# Substitutions in a minibinder against a DUF3515 domain-containing protein

Target, a DUF3515 domain-containing protein: MSYRDLLNRLPAPVRWLAPPAVLLACTAGLVASWSGEPDVAPPVPGAEAAGYCRALDAALPAELLGHARRDPSPASPYTAAWASAPRTVLTCGGDRPAYLDAFDRKGPCVDGVSWGMDEDGSGGYRFATGLRKAYVEVEVPAGAYGNYADPLSSFAAAIRSSVPVIDGTDDSKCQDD

Starting binder: MKYAFEIKLISEKGVFYYFQVADTKEDLKKKFKEAIKKLKELGYSLDNLEVYPNIDLKYERDQ

Backbone model:
Amino acid sequence: MSYRDLLNRLPAPVRWLAPPAVLLACTAGLVASWSGEPDVAPPVPGAEAAGYCRALDAALPAELLGHARRDPSPASPYTAAWASAPRTVLTCGGDRPAYLDAFDRKGPCVDGVSWGMDEDGSGGYRFATGLRKAYVEVEVPAGAYGNYADPLSSFAAAIRSSVPVIDGTDDSKCQDD
Amino acid sequence: MKYAFEIKLISEKGVFYYFQVADTKEDLKKKFKEAIKKLKELGYSLDNLEVYPNIDLKYERDQ
């Protein structure tokens, strides 16, 4: 029995569905390629920062405090995200965040990484490294974690191994002896 | 980014960190002087000011 004989035994609406399945696959491909604005616009780092950020991307955890890594679109070594609700977003190699220029933007010191900090306007927080050779920025949404700084410990080892401290700074002041 | 400083200031309002970077030592010193001037204008006591790295920027703190 051929598939053509099977199709002829089906009601007319089912026979119409085979061509739409091909069209759906084509339109889904066209819609995906015509996605409009980026979900997260990737930074455009200089050559040196790009190297550090690619190393960071390779070292980032596949799971963040129980949340699977689900990178935003377009795909980039300079962006990452994890499927908390709302999601947790990391970028690397962007321009210096303007909030780091204010005196009262003290953030946490986590496992040898110093952060500046700002409110994101939606009850969450933005964190950025200020003493390293590339800016690593993390947006931590409201309500995703017990403590808004909890995800920073999961990034510390990757940042220390990938994004060097600027010469003559002392991130060791970030840790108690 | 070749040069940076960090200020830690313990005050009645809390602990403040301030980070600046520059491509030259001259630009870094200028940013440091501006930061110190602004802290004084805001009425902070600098008695508990910590600066990292400490050596070259100490002269600029007193200017």
């Amino acid at each position: 029995m051929s598939y053509r004989d099977l199709l002829n035994r089906l009601p007319a609406p089912v026979r119409w569905l085979a061509p739409p399945a091909v069209l759906l696959a084509c339109t889904a491909g066209l819609v995906a390629s015509w996605s409009g604005e980026p979900d997260v616009a990737p930074p455009v780092p200089g050559a040196e920062a790009a190297g550090y950020c690619r190393a960071l991307d390779a070292a980032l955890p596949a799971e963040l405090l129980g949340h699977a890594r689900r990178d935003p679109s377009p795909a980039s070594p300079y962006t990452a995200a994890w499927a908390s609700a709302p999601r947790t977003v990391l970028t690397c190699g962007g321009d210096r965040p303007a909030y780091l220029d204010a005196f009262d933007r003290k953030g946490p010191c986590v496992d040898g990484v110093s952060w500046g900090m700002d409110e994101d306007g939606s009850g969450g927080y933005r964190f950025a490294t200020g003493l390293r050779k590339a800016y690593v920025e993390v947006e931590v949404p409201a309500g995703a974690y017990g403590n808004y700084a909890d995800p920073l410990s999961s990034f510390a080892a990757a940042i220390r191994s990938s994004v060097p401290v600027i010469d003559g700074t002392d991130d060791s002041k970030c840790q108690d002896d | 980014m070749k040069y940076a400083f960090e200020i830690k200031l313990i005050s009645e309002k809390g602990v403040f960190y301030y980070f600046q970077v520059a491509d030259t030592k001259e630009d870094l010193k200028k940013k440091f002087k501006e930061a110190i001037k602004k802290l004084k204008e805001l009425g902070y006591s600098l008695d508990n000011l910590e600066v990292y790295p400490n050596i070259d920027l100490k002269y600029e703190r007193d200017q």

All structures and binding outcomes described here were predicted computationally, not measured.

## 1. Y18L

Binder Y18, on strand 2, lay against target D101, A102 and F103. In the Y18L variant, predicted recognition of the target was poorer. No reliable complex was obtained, but leucine may have covered this patch less well than an aromatic ring. Y18 was retained.

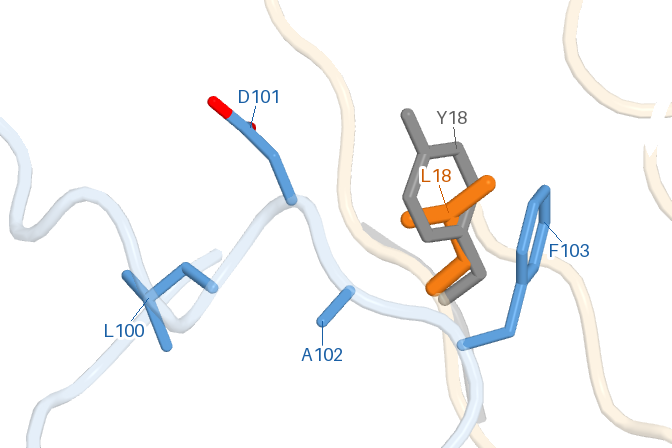
Y18L, with the old side chain in gray, the new one in orange, and target L100, D101, A102 and F103 in blue. Each close-up shows one of several predicted models, with close polar atoms joined by dashes; the discussion ignores those that don't recur across predictions.

## 2. P53H

Binder P53, on strand 3, rested on target G168. The P53H variant was predicted to engage the target about as strongly as the parent sequence did. Its placement was too uncertain to assign contacts to histidine, and it was not carried forward.

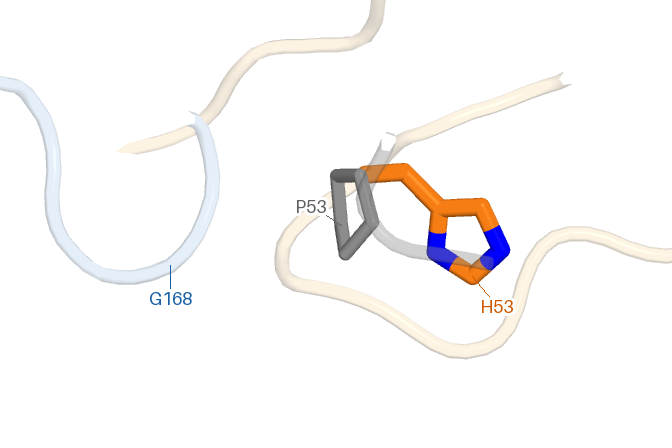
P53H beside target G168.

## 3. V21R

V21R replaced a binder valine on strand 2 that contacted target I166. Predicted affinity worsened, and V21 was kept. The binding mode was unresolved, although a long, charged side chain would plausibly be a poor partner for the nonpolar I166.

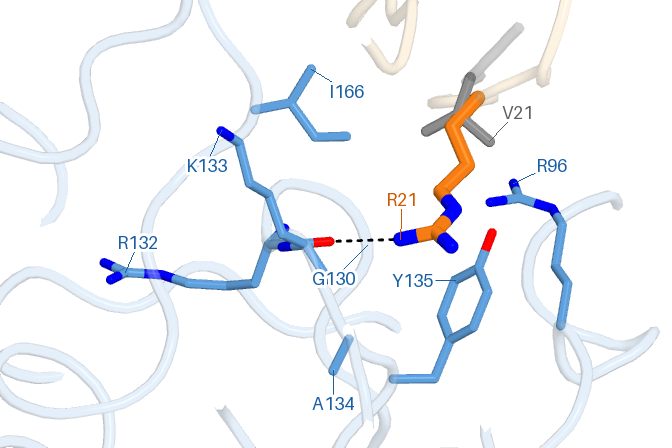
V21R with nearby target residues, including R132, K133, Y135 and I166.

## 4. A4E

Binder A4, on strand 1, also touched target I166. With A4E, modelled binding suffered, and alanine was retained. No dependable structure emerged, but glutamate's added bulk or charge may have been hard to accommodate there.

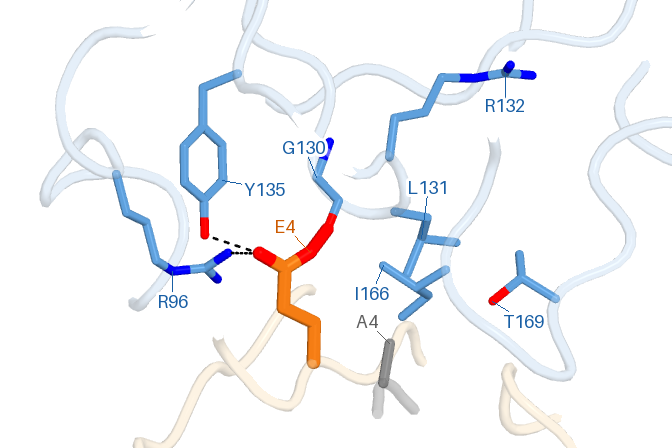
A4E among target residues including L131, R132, I166 and T169.

## 5. F5W

Binder F5, on strand 1, only grazed target L131. After F5W, the binder showed a predicted loss in affinity relative to the parent sequence, which was kept. The variant could not be placed reliably, and so marginal an original contact did not explain the loss.

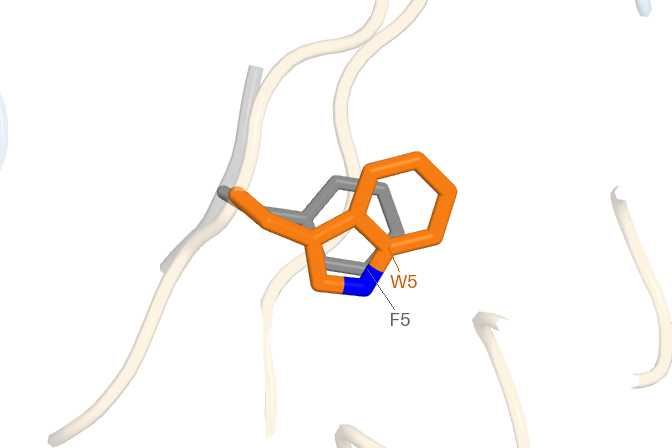
F5W, with no target residue close enough to be drawn.

## 6. A4L

A4L put a larger nonpolar residue in place of the binder alanine next to target I166. The substitution was predicted to disfavor complex formation and was not adopted. Its contacts were uncertain, but the losses with both leucine and glutamate suggested limited room at position 4.

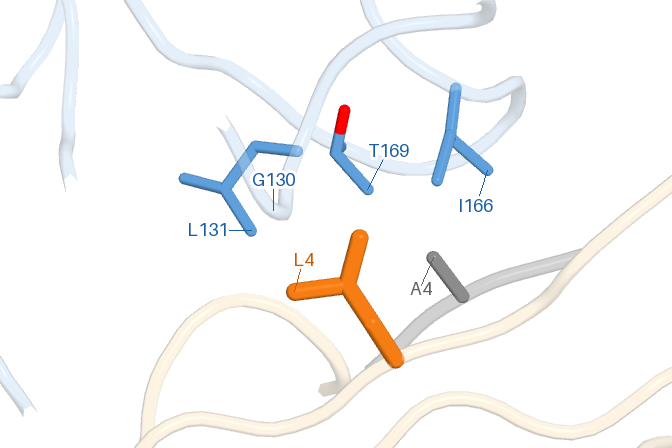
A4L with target G130, L131, I166 and T169.

## 7. F5L

F5L removed the binder ring that lightly brushed target L131. Computed recognition of the target was poorer in this variant, and F5 stayed. No trustworthy complex was available to explain this. Since both tryptophan and leucine fared worse, phenylalanine may have suited the binder's own fold.

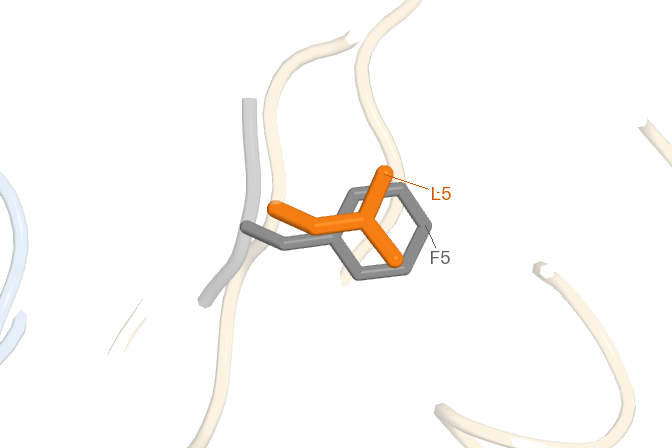
F5L, with no target residue within drawing distance.

## 8. F19N

Binder F19, on strand 2, contacted target G130 and L131 and hydrogen-bonded through its backbone to target R96. The F19N variant was predicted to engage the target far more strongly than the parent sequence did, and it became the new parent.

N19 kept the backbone bond and the L131 contact and added a side-chain hydrogen bond to R96. Elsewhere, binder E6 formed a salt bridge with target K173. A compact amide probably suited this site because it could accept a hydrogen bond from arginine while taking up little room.

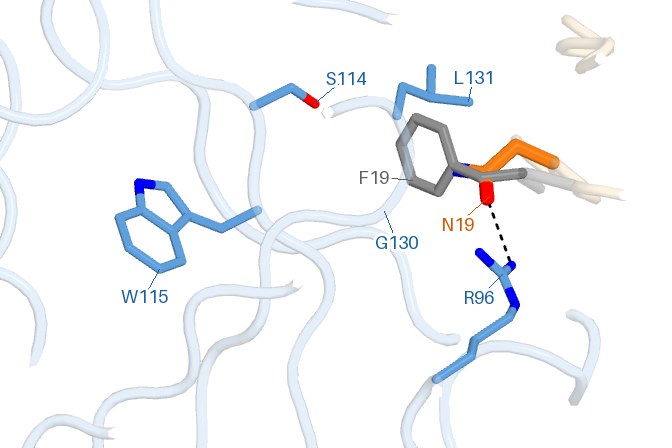
F19N with target R96, S114, W115, G130 and L131.

## 9. N19Y

N19Y replaced the binder asparagine that bonded to target R96 and touched L131. Predicted affinity worsened sharply, and N19 was retained. The bound geometry was uncertain, but the result was consistent with a bulky ring fitting poorly here, even with a polar hydroxyl.

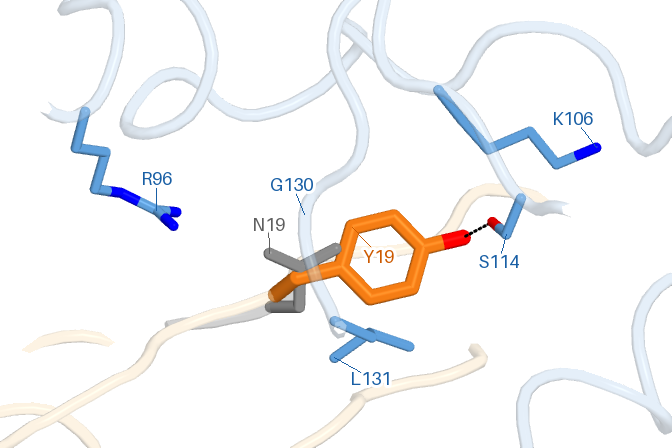
N19Y with target R96, K106, S114, G130 and L131.

## 10. N19G

N19G removed the binder side chain that met target R96 and L131. Modelled binding suffered greatly, so the parent sequence stood. No convincing complex was produced. Small size alone seemed insufficient, perhaps because glycine offered no side-chain hydrogen bond and made the strand more flexible.

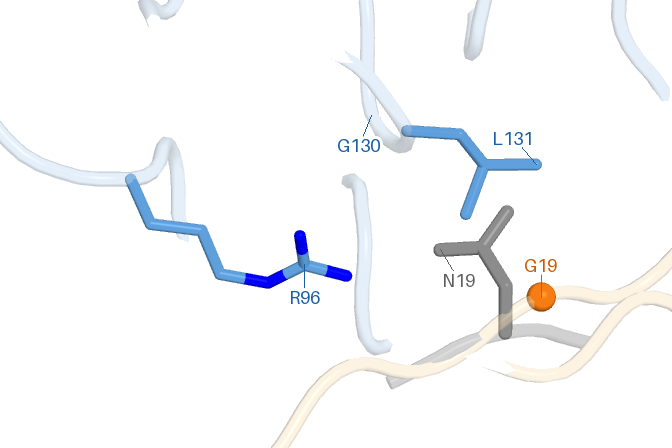
N19G with target R96, G130 and L131.

## 11. K2L

Binder K2, in the N-terminal loop, lay against target I166. After K2L, predicted affinity was roughly level with that of the parent sequence, and K2 was kept. Leucine preserved the I166 contact, while binder E6 lost its packing and salt bridge with target K173. A more hydrophobic residue here brought no evident net benefit.

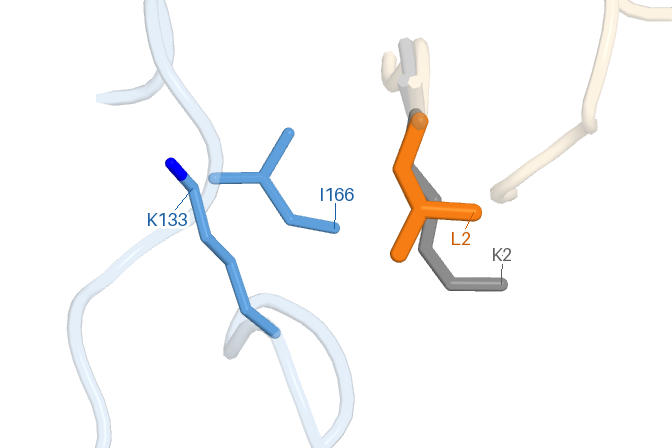
K2L with target K133 and I166.

## 12. P53S

P53S replaced the binder proline resting on target G168. The substitution was predicted to favor complex formation and was carried forward alongside F19N.

S53 formed a backbone-to-backbone hydrogen bond with G168. Binder E6 exchanged its contacts with target K173 for hydrogen bonds to target S172, binder Y17 reached K173, and binder K2 left target I166. Unlike proline, serine has a backbone NH, which may have enabled the new pairing. Histidine also has one but gave no gain, so serine's small size may have mattered too.

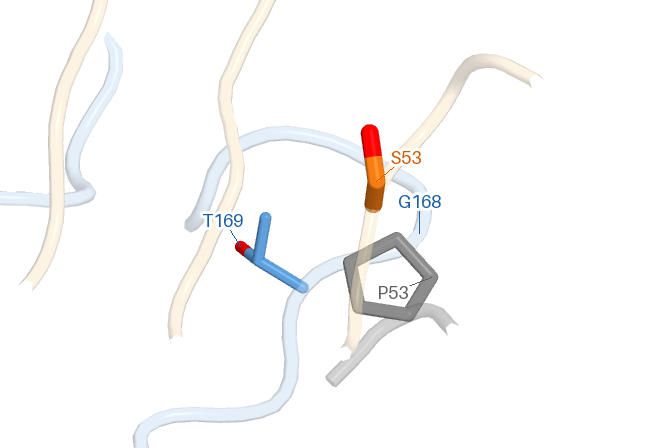
P53S with target G168 and T169.

## 13. K38Y

Binder K38, on helix 1, leaned on target F103. In the K38Y variant, predicted recognition of the target was better, and the substitution joined the parent sequence.

Y38 still contacted F103, probably offering it a broader packing surface than lysine had. Binder Y17 gained contact with target C174, and binder Y52 hydrogen-bonded to target K173. Binder E6 moved from target S172 back to K173, while binder L39 lost contact with F103.

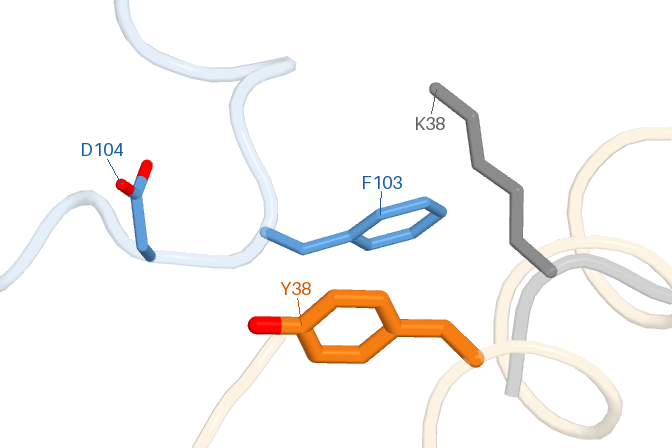
K38Y with target F103 and D104.

## 14. N19H

In this parent sequence, binder N19 hydrogen-bonded to target R96 and touched G130 and L131. The N19H variant was predicted to engage the target far less strongly than the parent did, and it was set aside.

Histidine kept those interactions and reached target L100, while binder M1 gained contacts with target K133, A134 and Y135. However, binder Y17 lost target C174, and binder Y18 and Y52 lost their hydrogen bonds to the target's D101 backbone and K173, respectively. The larger ring may have shifted the binder, so that bonding to R96 came at a cost elsewhere.

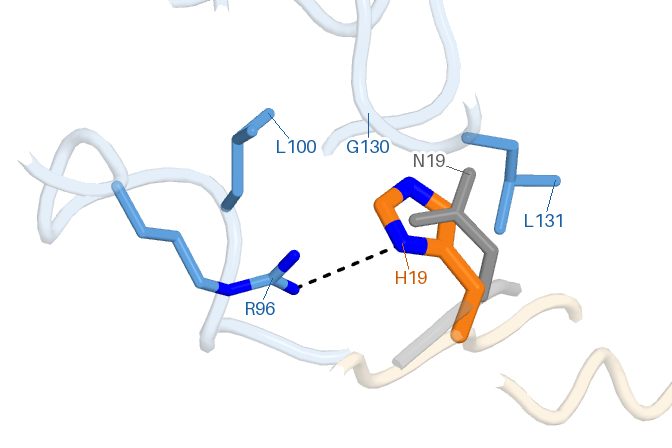
N19H with target R96, L100, G130 and L131.

## 15. E6Q

E6Q neutralized a binder glutamate on strand 1 that contacted target L131, T169, D170 and K173 and hydrogen-bonded to the D170 backbone. Predicted affinity improved, and this variant became the parent sequence.

Q6 kept these interactions except the packing against D170, and binder K8 gained a hydrogen bond to the backbone of target Q175. A neutral amide may have preserved hydrogen bonding while easing repulsion from the target's aspartate-rich C-terminal segment.

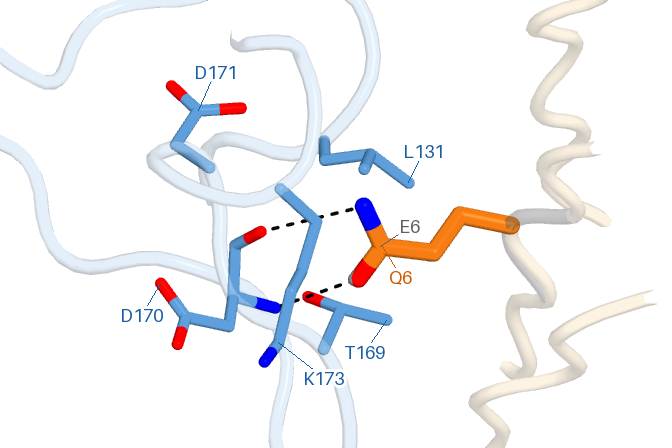
E6Q with target L131, T169, D170, D171 and K173.

## 16. Y52Q

Binder Y52, on strand 3, lay against target K173. With Y52Q, computed binding suffered, and tyrosine was retained.

Q52 instead contacted target D170 and hydrogen-bonded to its backbone. Binder N54 also bonded to the backbone of target D167, but the binder lost the contacts of Q6, K8 and Y17 with target T169, Q175 and K173, respectively. The new polar interactions apparently did not offset these losses, including the aromatic packing around K173.

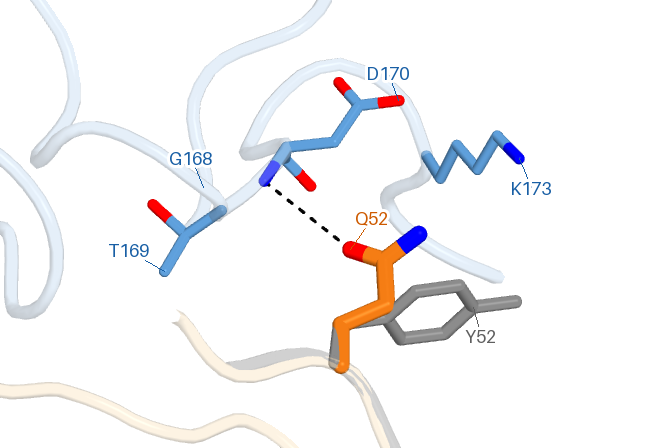
Y52Q with target G168, T169, D170 and K173.

## 17. Y52F

Y52F removed the hydroxyl from the binder ring adjoining target K173. After this substitution, predicted affinity was about equal to that of the parent sequence, which was kept. F52 maintained the K173 contact, suggesting that the ring mattered more than its hydroxyl.

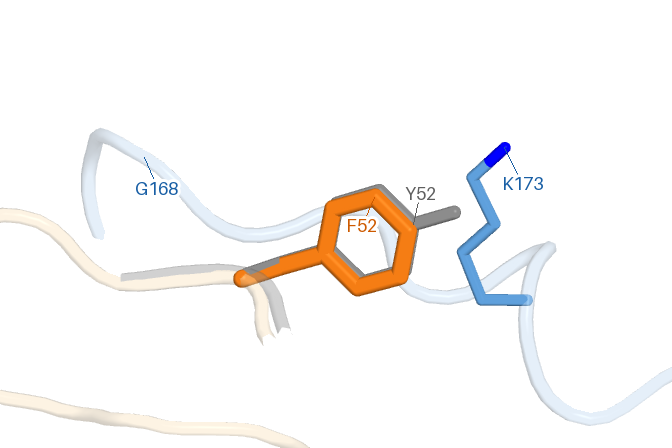
Y52F with target G168 and K173.

## Final design and predicted preferences of the target

The best design carried E6Q, F19N, K38Y and P53S. It was predicted to bind far better than the starting binder, and its interface was modelled with confidence.

Final binder: MKYAFQIKLISEKGVFYYNQVADTKEDLKKKFKEAIKYLKELGYSLDNLEVYSNIDLKYERDQ

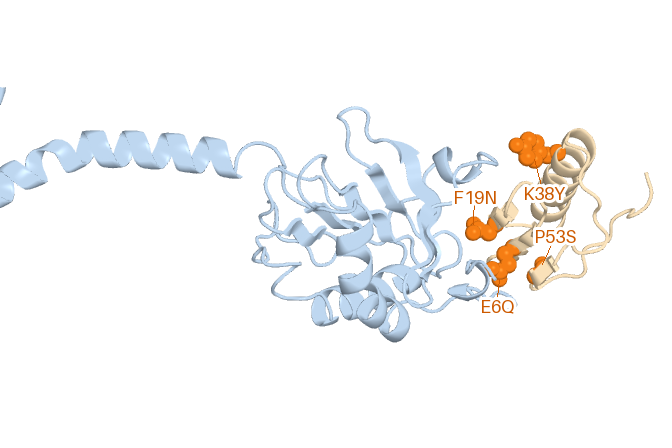
The final complex, with the target in pale blue, the binder in pale orange, and side chains that differ from the start as orange spheres.

On binder strand 2, the predictions favored a compact, polar asparagine at position 19, hydrogen-bonded to target R96. They also favored tyrosines at binder positions 18 and 38, which joined binder F16 around target F103. Small nonpolar residues, binder A4 and V21, were preferred beside target I166.

Along the target's acidic C-terminal segment, the models favored a neutral amide at binder position 6, serine at 53 for backbone pairing with target G168, and an aromatic ring at 52 against target K173. Binder K8 formed a salt bridge with target D177, although that position was never varied.

The predictions argued most strongly against rings or glycine at binder position 19. They also disfavored larger residues at 4, arginine at 21, leucine at 18, glutamine at 52, and either tryptophan or leucine in place of binder F5.